# Nanobody mutations at the surface of a DUF192 domain-containing protein

A lone glutamate, set in a strand, is the only acidic residue in the site examined here on a DUF192 domain-containing protein from Chloroflexota. The site also includes a helix bearing arginines and loops rich in hydrophobic residues, histidine and serine. The binder was a 125-residue nanobody (VHH).

Target sequence: MPEMVQVMVDQKVIANQVIYADTYQLRRQGVLGKEKLETNEGVLLVSSSSTGMSLFHSIHMFGVPFELAVAWLTRNRKIIHTKLAKPGRIYFPPGFFTDTAYILELHPEHYELLQGSTEISWEENGR

Starting binder: EVQLVESGGGLVQPGGSLRLSCAASGFTISSYIMAWFRQAPGKEREGVSGINIAAGKTYYADSVKGRFTISSDNAKNTVYLQMNSLRPEDTAVYYCARIKSEWEGRVLKPKVDYWGKGTLVTVSS

Modelled complex:
């Protein structure tokens, strides 16, 4: 069972079944194989790299038949970019040398909230 | 054997110019993203500029936009960094790097797989 986290904005939980994808296998799987994403579901892609050039860069939406609200985050959990990602497309962060340590993927209804936010927090689910 | 050999570093006054070269061997630069990084004393190595030769795209850190220009000569298998309007803050060892990008699932992960030895640039009166 993958570790699940509760993702919060301004200390309010917005999604409580977010996969903490900190292994190669979990990052490769992501949302692949799902036909839809529920409001409380998501994936937090966690980089194993430490420093230097951007750790995560572009995403693609091949094999994902639904929209995603996507945020690129620094190692300090600050939002550097957001996109409403549509099936079959590729999305780029705003620069090649952006320090992206996390990518958060949530249900599209959260997109406007993410656009208006500067940072994200999360807590491990105890169960 | 892959090698990256930087040259063109030196001492220059503020406002001056230098052109760095990165001669590559053991691979064809047009098949990769090539980049320049720099490391000032006591600081972490940071990206400066990059070039995706096949896509015809160039990239710059905000701190160098408008002053630095990355280019390539594919026939000589060489990447250049033209540095104009140099400032004391540009003082660093400059490294040429080859970037290998791989998709991990749906995420593109760029990594430096080869570093050059570096060339020192000092900007001082």
């Amino acid at each position: 069972m993958p570790e699940m986290v509760q993702v919060m904005v301004d200390q309010k939980v917005i999604a409580n079944q977010v996969i903490y994808a900190d292994t190669y296998q979990l990052r490769r799987q992501g949302v692949l194989g799902k036909e839809k994403l529920e409001t409380n579901e998501g994936v937090l892609l966690v980089s194993s790299s430490s420093t230097g050039m951007s750790l995560f860069h572009s995403i693609h939406m091949f094999g994902v038949p639904f929209e995603l609200a996507v945020a690129w985050l620094t190692r300090n959990r600050k939002i550097i970019h957001t996109k409403l990602a549509k099936p079959g497309r590729i999305y780029f962060p705003p620069g090649f040398f952006t320090d992206t340590a996390y990518i958060l993927e949530l249900h599209p209804e959260h997109y406007e909230l993410l656009q208006g936010s500067t940072e994200i927090s999360w807590e491990e689910n105890g169960r | 054997e892959v090698q990256l050999v930087e040259s063109g570093g030196g001492l220059v006054q503020p406002g001056g110019s230098l052109r760095l070269s990165c001669a590559a061997s053991g691979f064809t630069i047009s098949s990769y993203i090539m980049a320049w990084f720099r490391q000032a004393p006591g600081k972490e190595r940071e990206g400066v500029s990059g070039i995706n030769i096949a896509a015809g795209k160039t990239y710059y850190a905000d701190s160098v936009k408008g002053r630095f220009t990355i280019s390539s000569d594919n026939a000589k298998n060489t990447v250049y960094l033209q540095m104009n309007s140099l400032r004391p803050e540009d003082t660093a060892v400059y490294y040429c790097a080859r970037i290998k990008s791989e998709w991990e699932g749906r995420v593109l992960k760029p990594k430096v797989d080869y570093w050059g030895k570096g060339t020192l640039v000092t900007v001082s009166s």

All structures and changes in binding were computed, and none was measured. Numbering is sequential along each chain and follows no antibody scheme. Each candidate was made by mutating the incumbent, the best binder up to that point, and was compared with it.

## 1. V107->N

Binder V107, in CDR3, packed against target F56 and I103. With V107->N, predicted affinity fell, and valine was kept. Asparagine only grazed target H57, S58, I59 and I103, suggesting that its polar amide was a poor substitute for valine's packing.

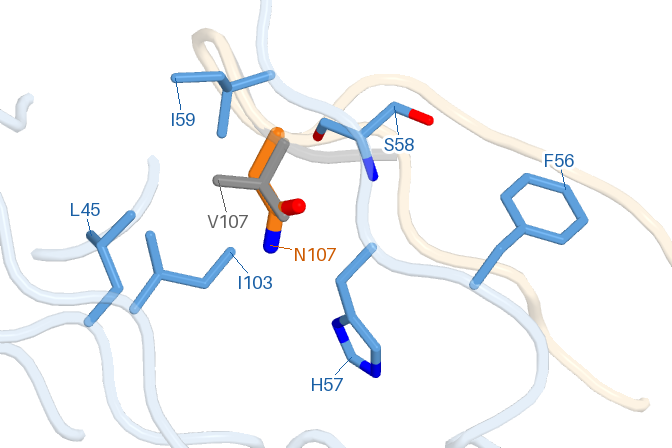
V107->N near target F56 and I103, with the old side chain gray, the new one orange and target residues blue. In every panel, a dashed line is a polar contact in that particular model; a bond that most other predictions lack is treated as absent in the text.

## 2. P110->Y

Binder P110, in CDR3, rested on target H57 and F96. Predicted affinity improved with P110->Y, and this candidate became the incumbent. Tyrosine kept those contacts and added a main-chain hydrogen bond with target L55. Proline lacks an amide hydrogen, so replacing it may have let the two backbones pair.

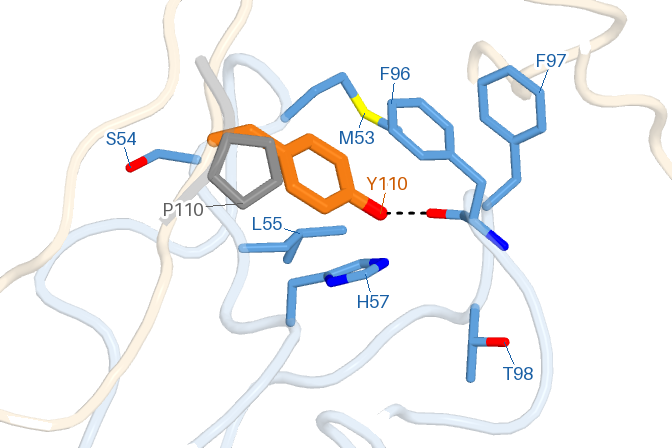
P110->Y with target L55, H57 and F96.

## 3. Y59->D/I99->P/Y110->D

Binder Y59 (CDR2), I99 and Y110 (CDR3) all touched target F96, and Y110 also engaged target L55 and H57. The prediction flagged a large possible affinity loss, and the mutations were dropped. No reliable pose emerged. Aspartates would poorly suit a phenyl ring, and proline could distort the loop's base, but their effects were not separated.

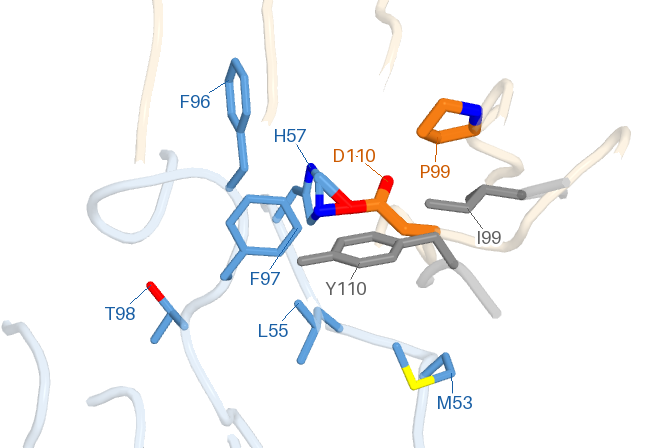
Y110->D and I99->P near target L55, H57 and F96.

## 4. K109->R

Binder K109, in CDR3, packed on target F56, near the like charge of target R27. Placed in the incumbent, K109->R left predicted binding about where it was and was not retained. Arginine added hydrogen bonds to target S47 and S54, apparently of little net value, and remained near R27.

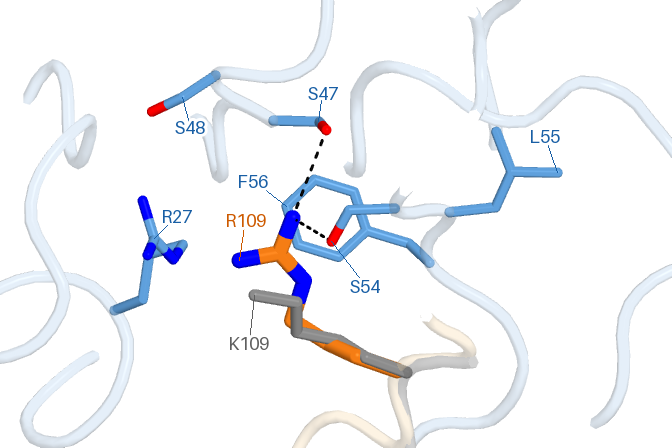
K109->R with target R27, S47, S54 and F56.

## 5. V107->T/L108->F/K109->R

Binder V107 and K109 touched target F56, while binder L108 packed on target S58 and paired with the backbone of H57 and S58. The computed effect was strongly favorable, and all three mutations were carried forward.

T107 and R109 packed on target H57, R109 hydrogen-bonded to target S54 and the S48 backbone, and F108 kept the S58 pairing. Binder framework residue F37 gained target L55 and F97. Since K109->R alone had been neutral, the gain probably required one or both neighboring mutations, perhaps by reseating the loop.

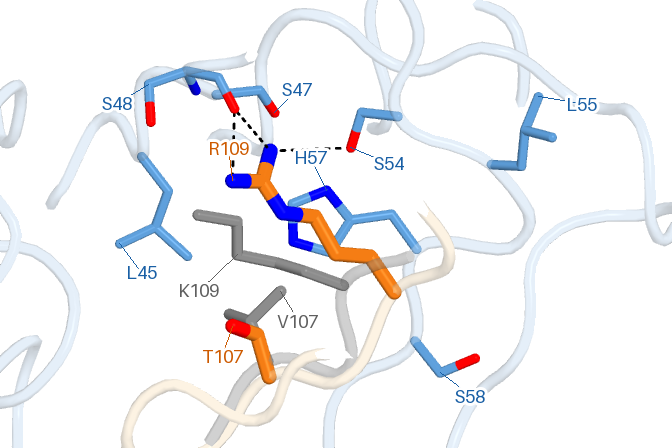
K109->R and V107->T with target S48, S54 and H57.

## 6. E104->V

Binder E104, in CDR3, touched target Y24 and formed a salt bridge with target R27. E104->V was expected to leave the complex about as stable, and the incumbent stood. Valine packed on Y24, R27 and R28 of the target helix, plausibly offsetting the lost charge pair.

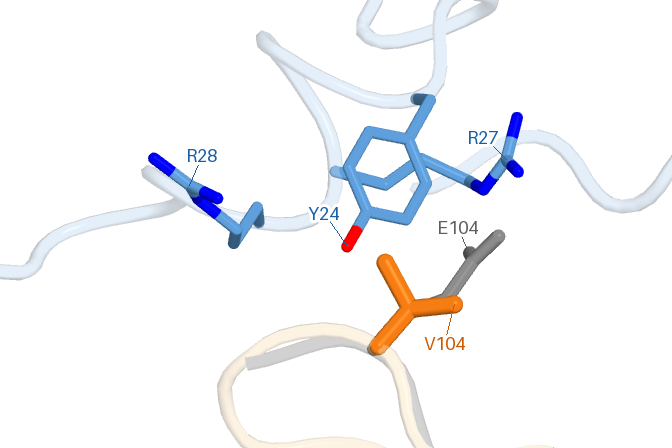
E104->V with target Y24, R27 and R28.

## 7. F108->K

Binder F108 paired through its backbone with target S58. With F108->K, modelled affinity fell sharply, so phenylalanine stayed. Lysine still paired with target H57 and S58, but contacts elsewhere disappeared, including binder F37 with target F97. The ring may have supported the loop's shape, although the local contacts did not explain so large a loss.

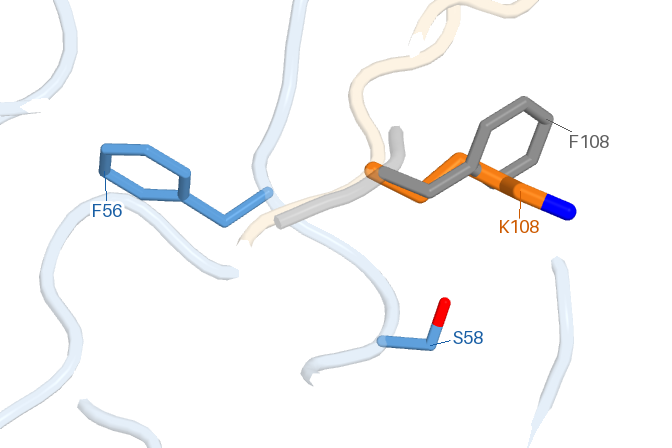
F108->K beside target F56 and S58.

## 8. E104->V/V112->P

Binder E104 engaged target Y24 and R27, and the backbone of binder V112, in CDR3, hydrogen-bonded to target T51. Predicted affinity improved, and both mutations entered the incumbent. V104 again lay along the helix, P112 packed on target M53 and L55, and binder A35 reached target F97. As E104->V alone had been neutral, proline was the likely contributor, perhaps by stiffening the loop against these hydrophobic residues.

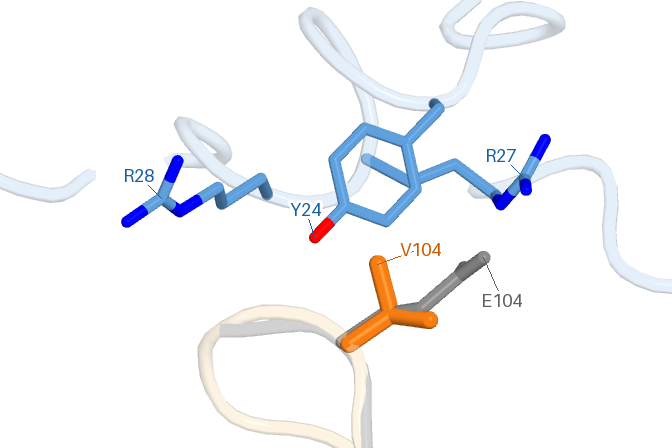
E104->V against target Y24, R27 and R28.

## 9. A35->L/R109->Y

Binder A35, in CDR1, touched target F97, while binder R109 hydrogen-bonded to target S54 and packed on S54 and H57. A large possible affinity loss was predicted, and neither mutation was kept. L35 reached target F96 and F97, but Y109 made only glancing contact, and binder F37 lost target L55 and F97. Crowding at position 35 or loss of arginine's polar reach could have been responsible.

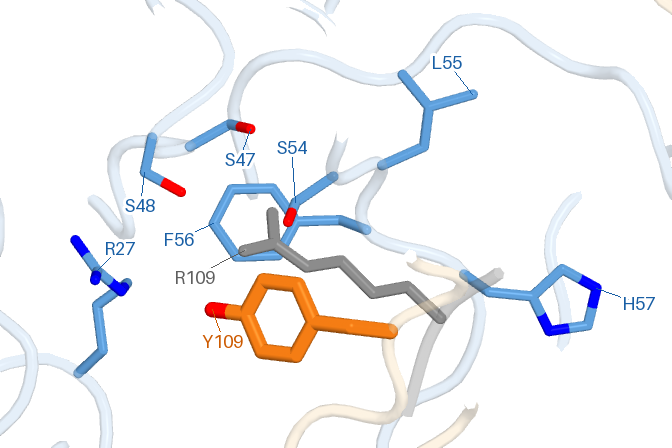
R109->Y near target S54, L55, F56 and H57.

## 10. G105->R/R106->P/R109->K

In CDR3, binder G105 grazed target R28 and H60, and binder R109 engaged target S54 and H57. Binder R106 packed on target L32, H60 and V64, hydrogen-bonded to the H60 backbone and formed a salt bridge with target E105. Together, the mutations shifted predicted binding very unfavorably and were discarded.

R105 packed on target R28, L32 and H60, and K109 bonded to target S47 and S48. P106 touched target L45 and kept the H60 main-chain pairing but lost the salt bridge. Losing R106 was a plausible cause, though not isolated here.

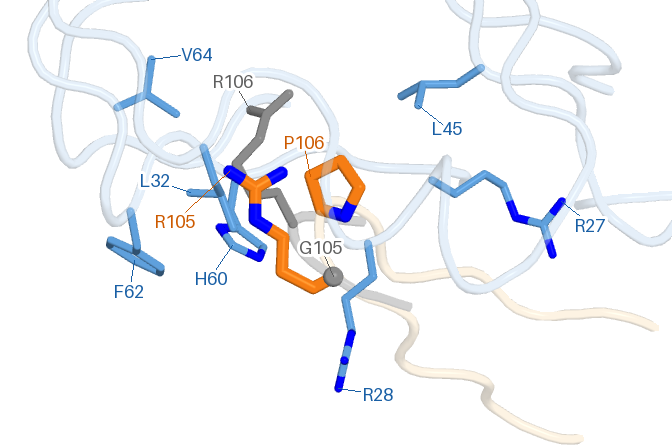
R106->P and G105->R with target R28, L32, L45 and H60.

## 11. R106->L

Binder R106 combined packing on target L32, H60 and V64 with polar bonds to H60 and E105. R106->L was computed to be unfavorable, and arginine remained. Leucine preserved the packing and main-chain pairing but lost the salt bridge and the side-chain bond to H60, suggesting that hydrophobic contact alone was insufficient.

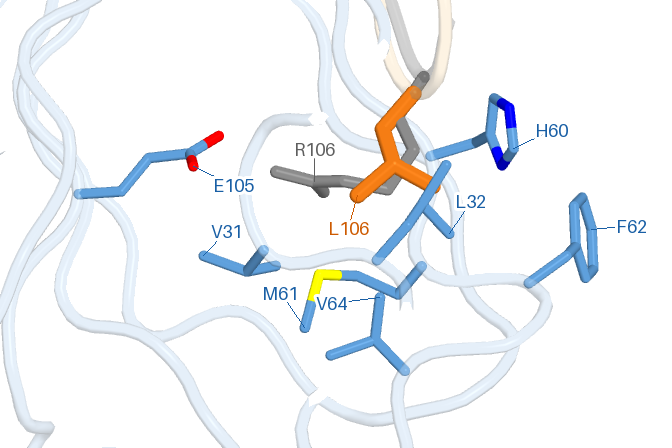
R106->L among target L32, H60, V64 and E105.

## 12. F108->Y

Binder F108 engaged target S58 through its main chain. F108->Y was expected to leave the complex essentially unchanged and was not adopted. Tyrosine kept that pairing, and its hydroxyl found no target partner, consistent with either ring serving equally well.

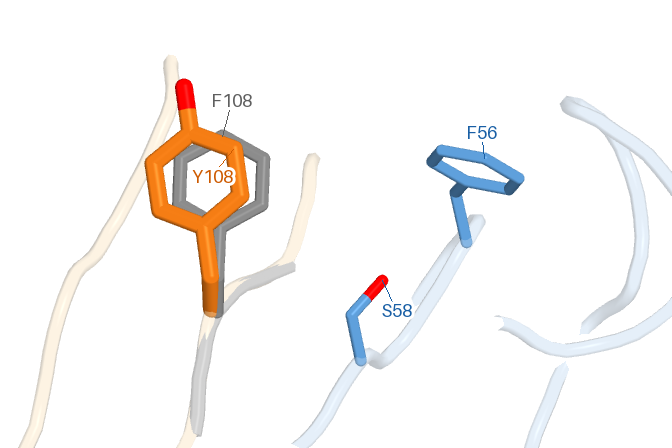
F108->Y beside target F56 and S58.

## 13. A35->M/F108->L/P112->Y

Binder A35 touched target F97, binder F108 paired with target S58, and binder P112 packed on target M53 and L55. With these mutations, predicted affinity fell steeply, and the incumbent stood. M35 still touched F97 and L108 paired with target H57 and S58, but Y112 traded proline's packing for a main-chain bond to M53. Binder F37 lost target L55 and F97, suggesting a disturbed hydrophobic patch, with no single mutation identifiable as the cause.

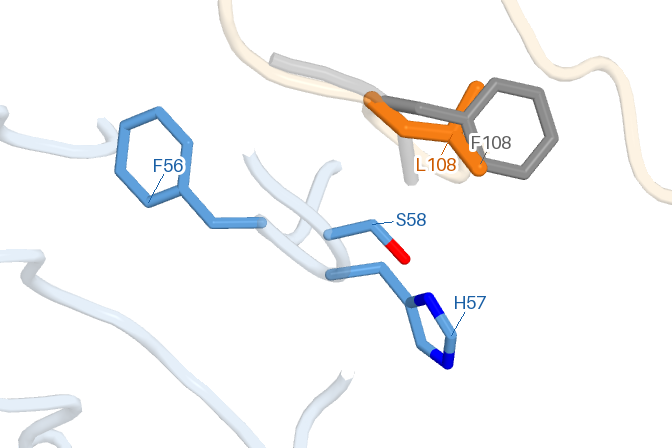
F108->L with target F56, H57 and S58.

## 14. A35->S/Y110->M/P112->F

Binder A35 contacted target F97, binder Y110 packed on target F56 and F96, and binder P112 lay on target M53 and L55. Predicted affinity was severely compromised, and the candidate was dropped. S35 had no stable contact, M110 kept the backbone pairing with L55 while packing on target H57 and F96, and F112 still covered M53 and L55. Binder F37 lost L55 and binder R45 lost M53, so the combination may have loosened the framework's fit.

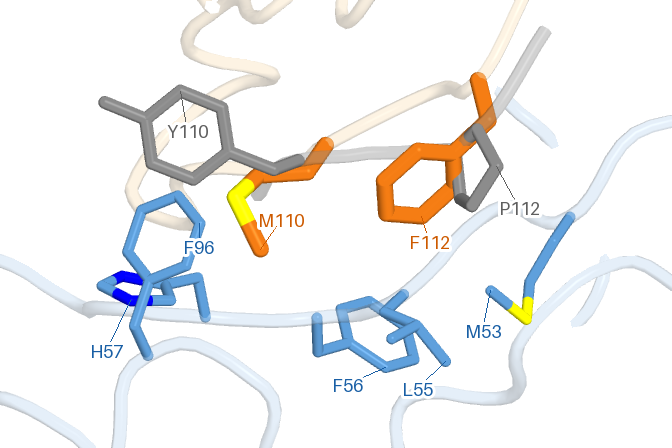
Y110->M and P112->F with target M53, L55, H57 and F96.

## 15. R106->K

Binder R106 lay across target L32, H60 and V64 and reached target E105. The prediction for R106->K pointed to a large possible affinity loss, so arginine was kept. Lysine retained the salt bridge and H60 pairing but lost L32, V64 and the side-chain bond to H60. Taken with the leucine result, this suggested that the position needed arginine's combination of charge, packing and hydrogen bonding.

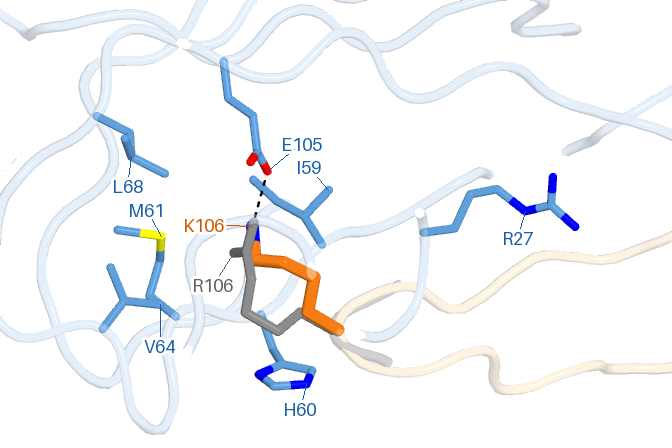
R106->K with target H60, V64 and E105.

## 16. I33->F

Binder I33, in CDR1, packed on target F96. Placed in the incumbent, I33->F shifted modelled binding unfavorably and was not kept. Phenylalanine still touched F96, but binder A35 lost target F97, possibly because the larger ring held the surfaces apart.

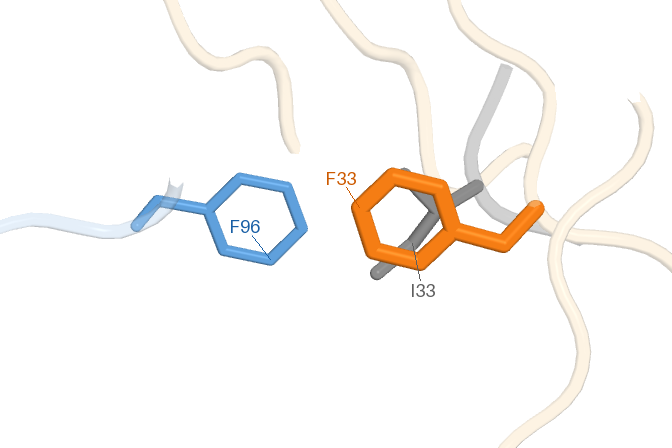
I33->F against target F96.

## 17. Y59->S/G105->K

Binder Y59 packed on target F96, and binder G105 lay lightly against target R28 and H60. The pair was predicted to be strongly unfavorable and was discarded. The complex could not be modelled with confidence. Serine would remove aromatic packing and lysine would add positive charge near R28, but either explanation remained conjecture.

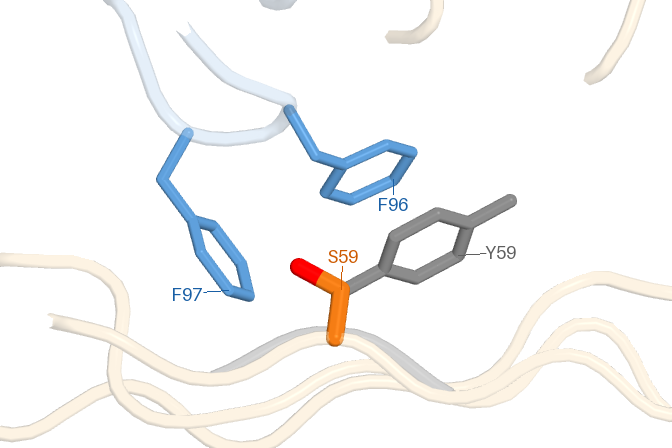
Y59->S near target F96 and F97, with the variant laid onto the earlier design's pose.

## 18. G105->S/F108->Y/K111->V

Binder G105 skimmed target R28 and H60, binder F108 paired with target S58, and binder K111, in CDR3, grazed target M53. These mutations were expected to leave the complex about as stable, and the incumbent remained. S105 hydrogen-bonded to the R28 backbone and, through its own backbone, to H60. Y108 kept its pairing, and V111 stayed peripheral. The added bonds apparently brought no net benefit.

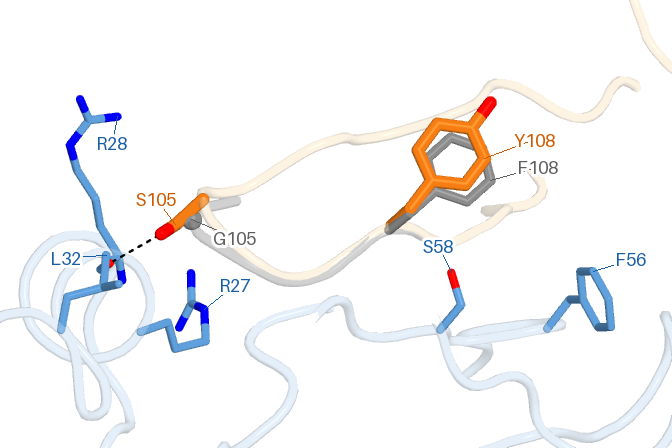
F108->Y and G105->S with target R28, F56 and S58.

## The resulting binder and the target's preferences

Candidate 8 was the overall best, carrying E104->V/V107->T/L108->F/K109->R/P110->Y/V112->P. Its modelled interface was confident, and it was predicted to bind far better than the starting design.

Final binder: EVQLVESGGGLVQPGGSLRLSCAASGFTISSYIMAWFRQAPGKEREGVSGINIAAGKTYYADSVKGRFTISSDNAKNTVYLQMNSLRPEDTAVYYCARIKSEWVGRTFRYKPDYWGKGTLVTVSS

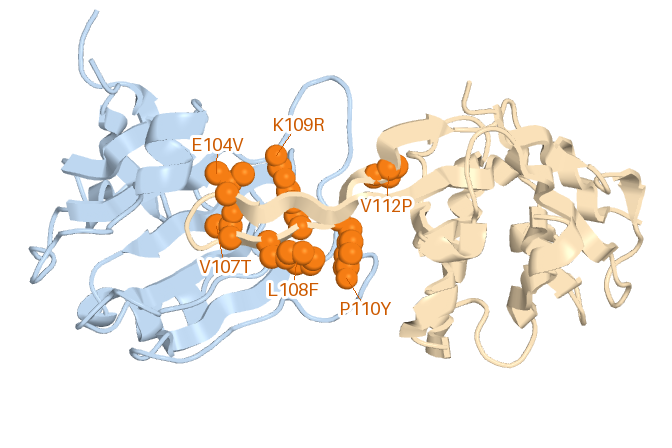
The whole final complex, with the target pale blue, the binder pale orange and side chains that differ from the start shown as orange spheres.

The predictions favored a CDR3 that paired its backbone with target L55, S58 and H60. They favored arginine at binder position 106, packing on target L32 and V64 while reaching E105, an aromatic ring at 108, and tyrosine over proline at 110. Binder T107 and R109 were favored as part of a group with F108, whereas position 104 accepted glutamate or valine against the target helix.

The hydrophobic surface of target M53, L55, F96 and F97 was best covered by binder I33, A35, F37, Y59, Y110 and P112. The predictions argued against leucine or lysine at binder 106, asparagine at 107, lysine at 108 and phenylalanine at 33. Replacing binder A35, Y59 or P112, or placing a long basic residue at 105, also appeared unfavorable, although these changes were examined only in combinations.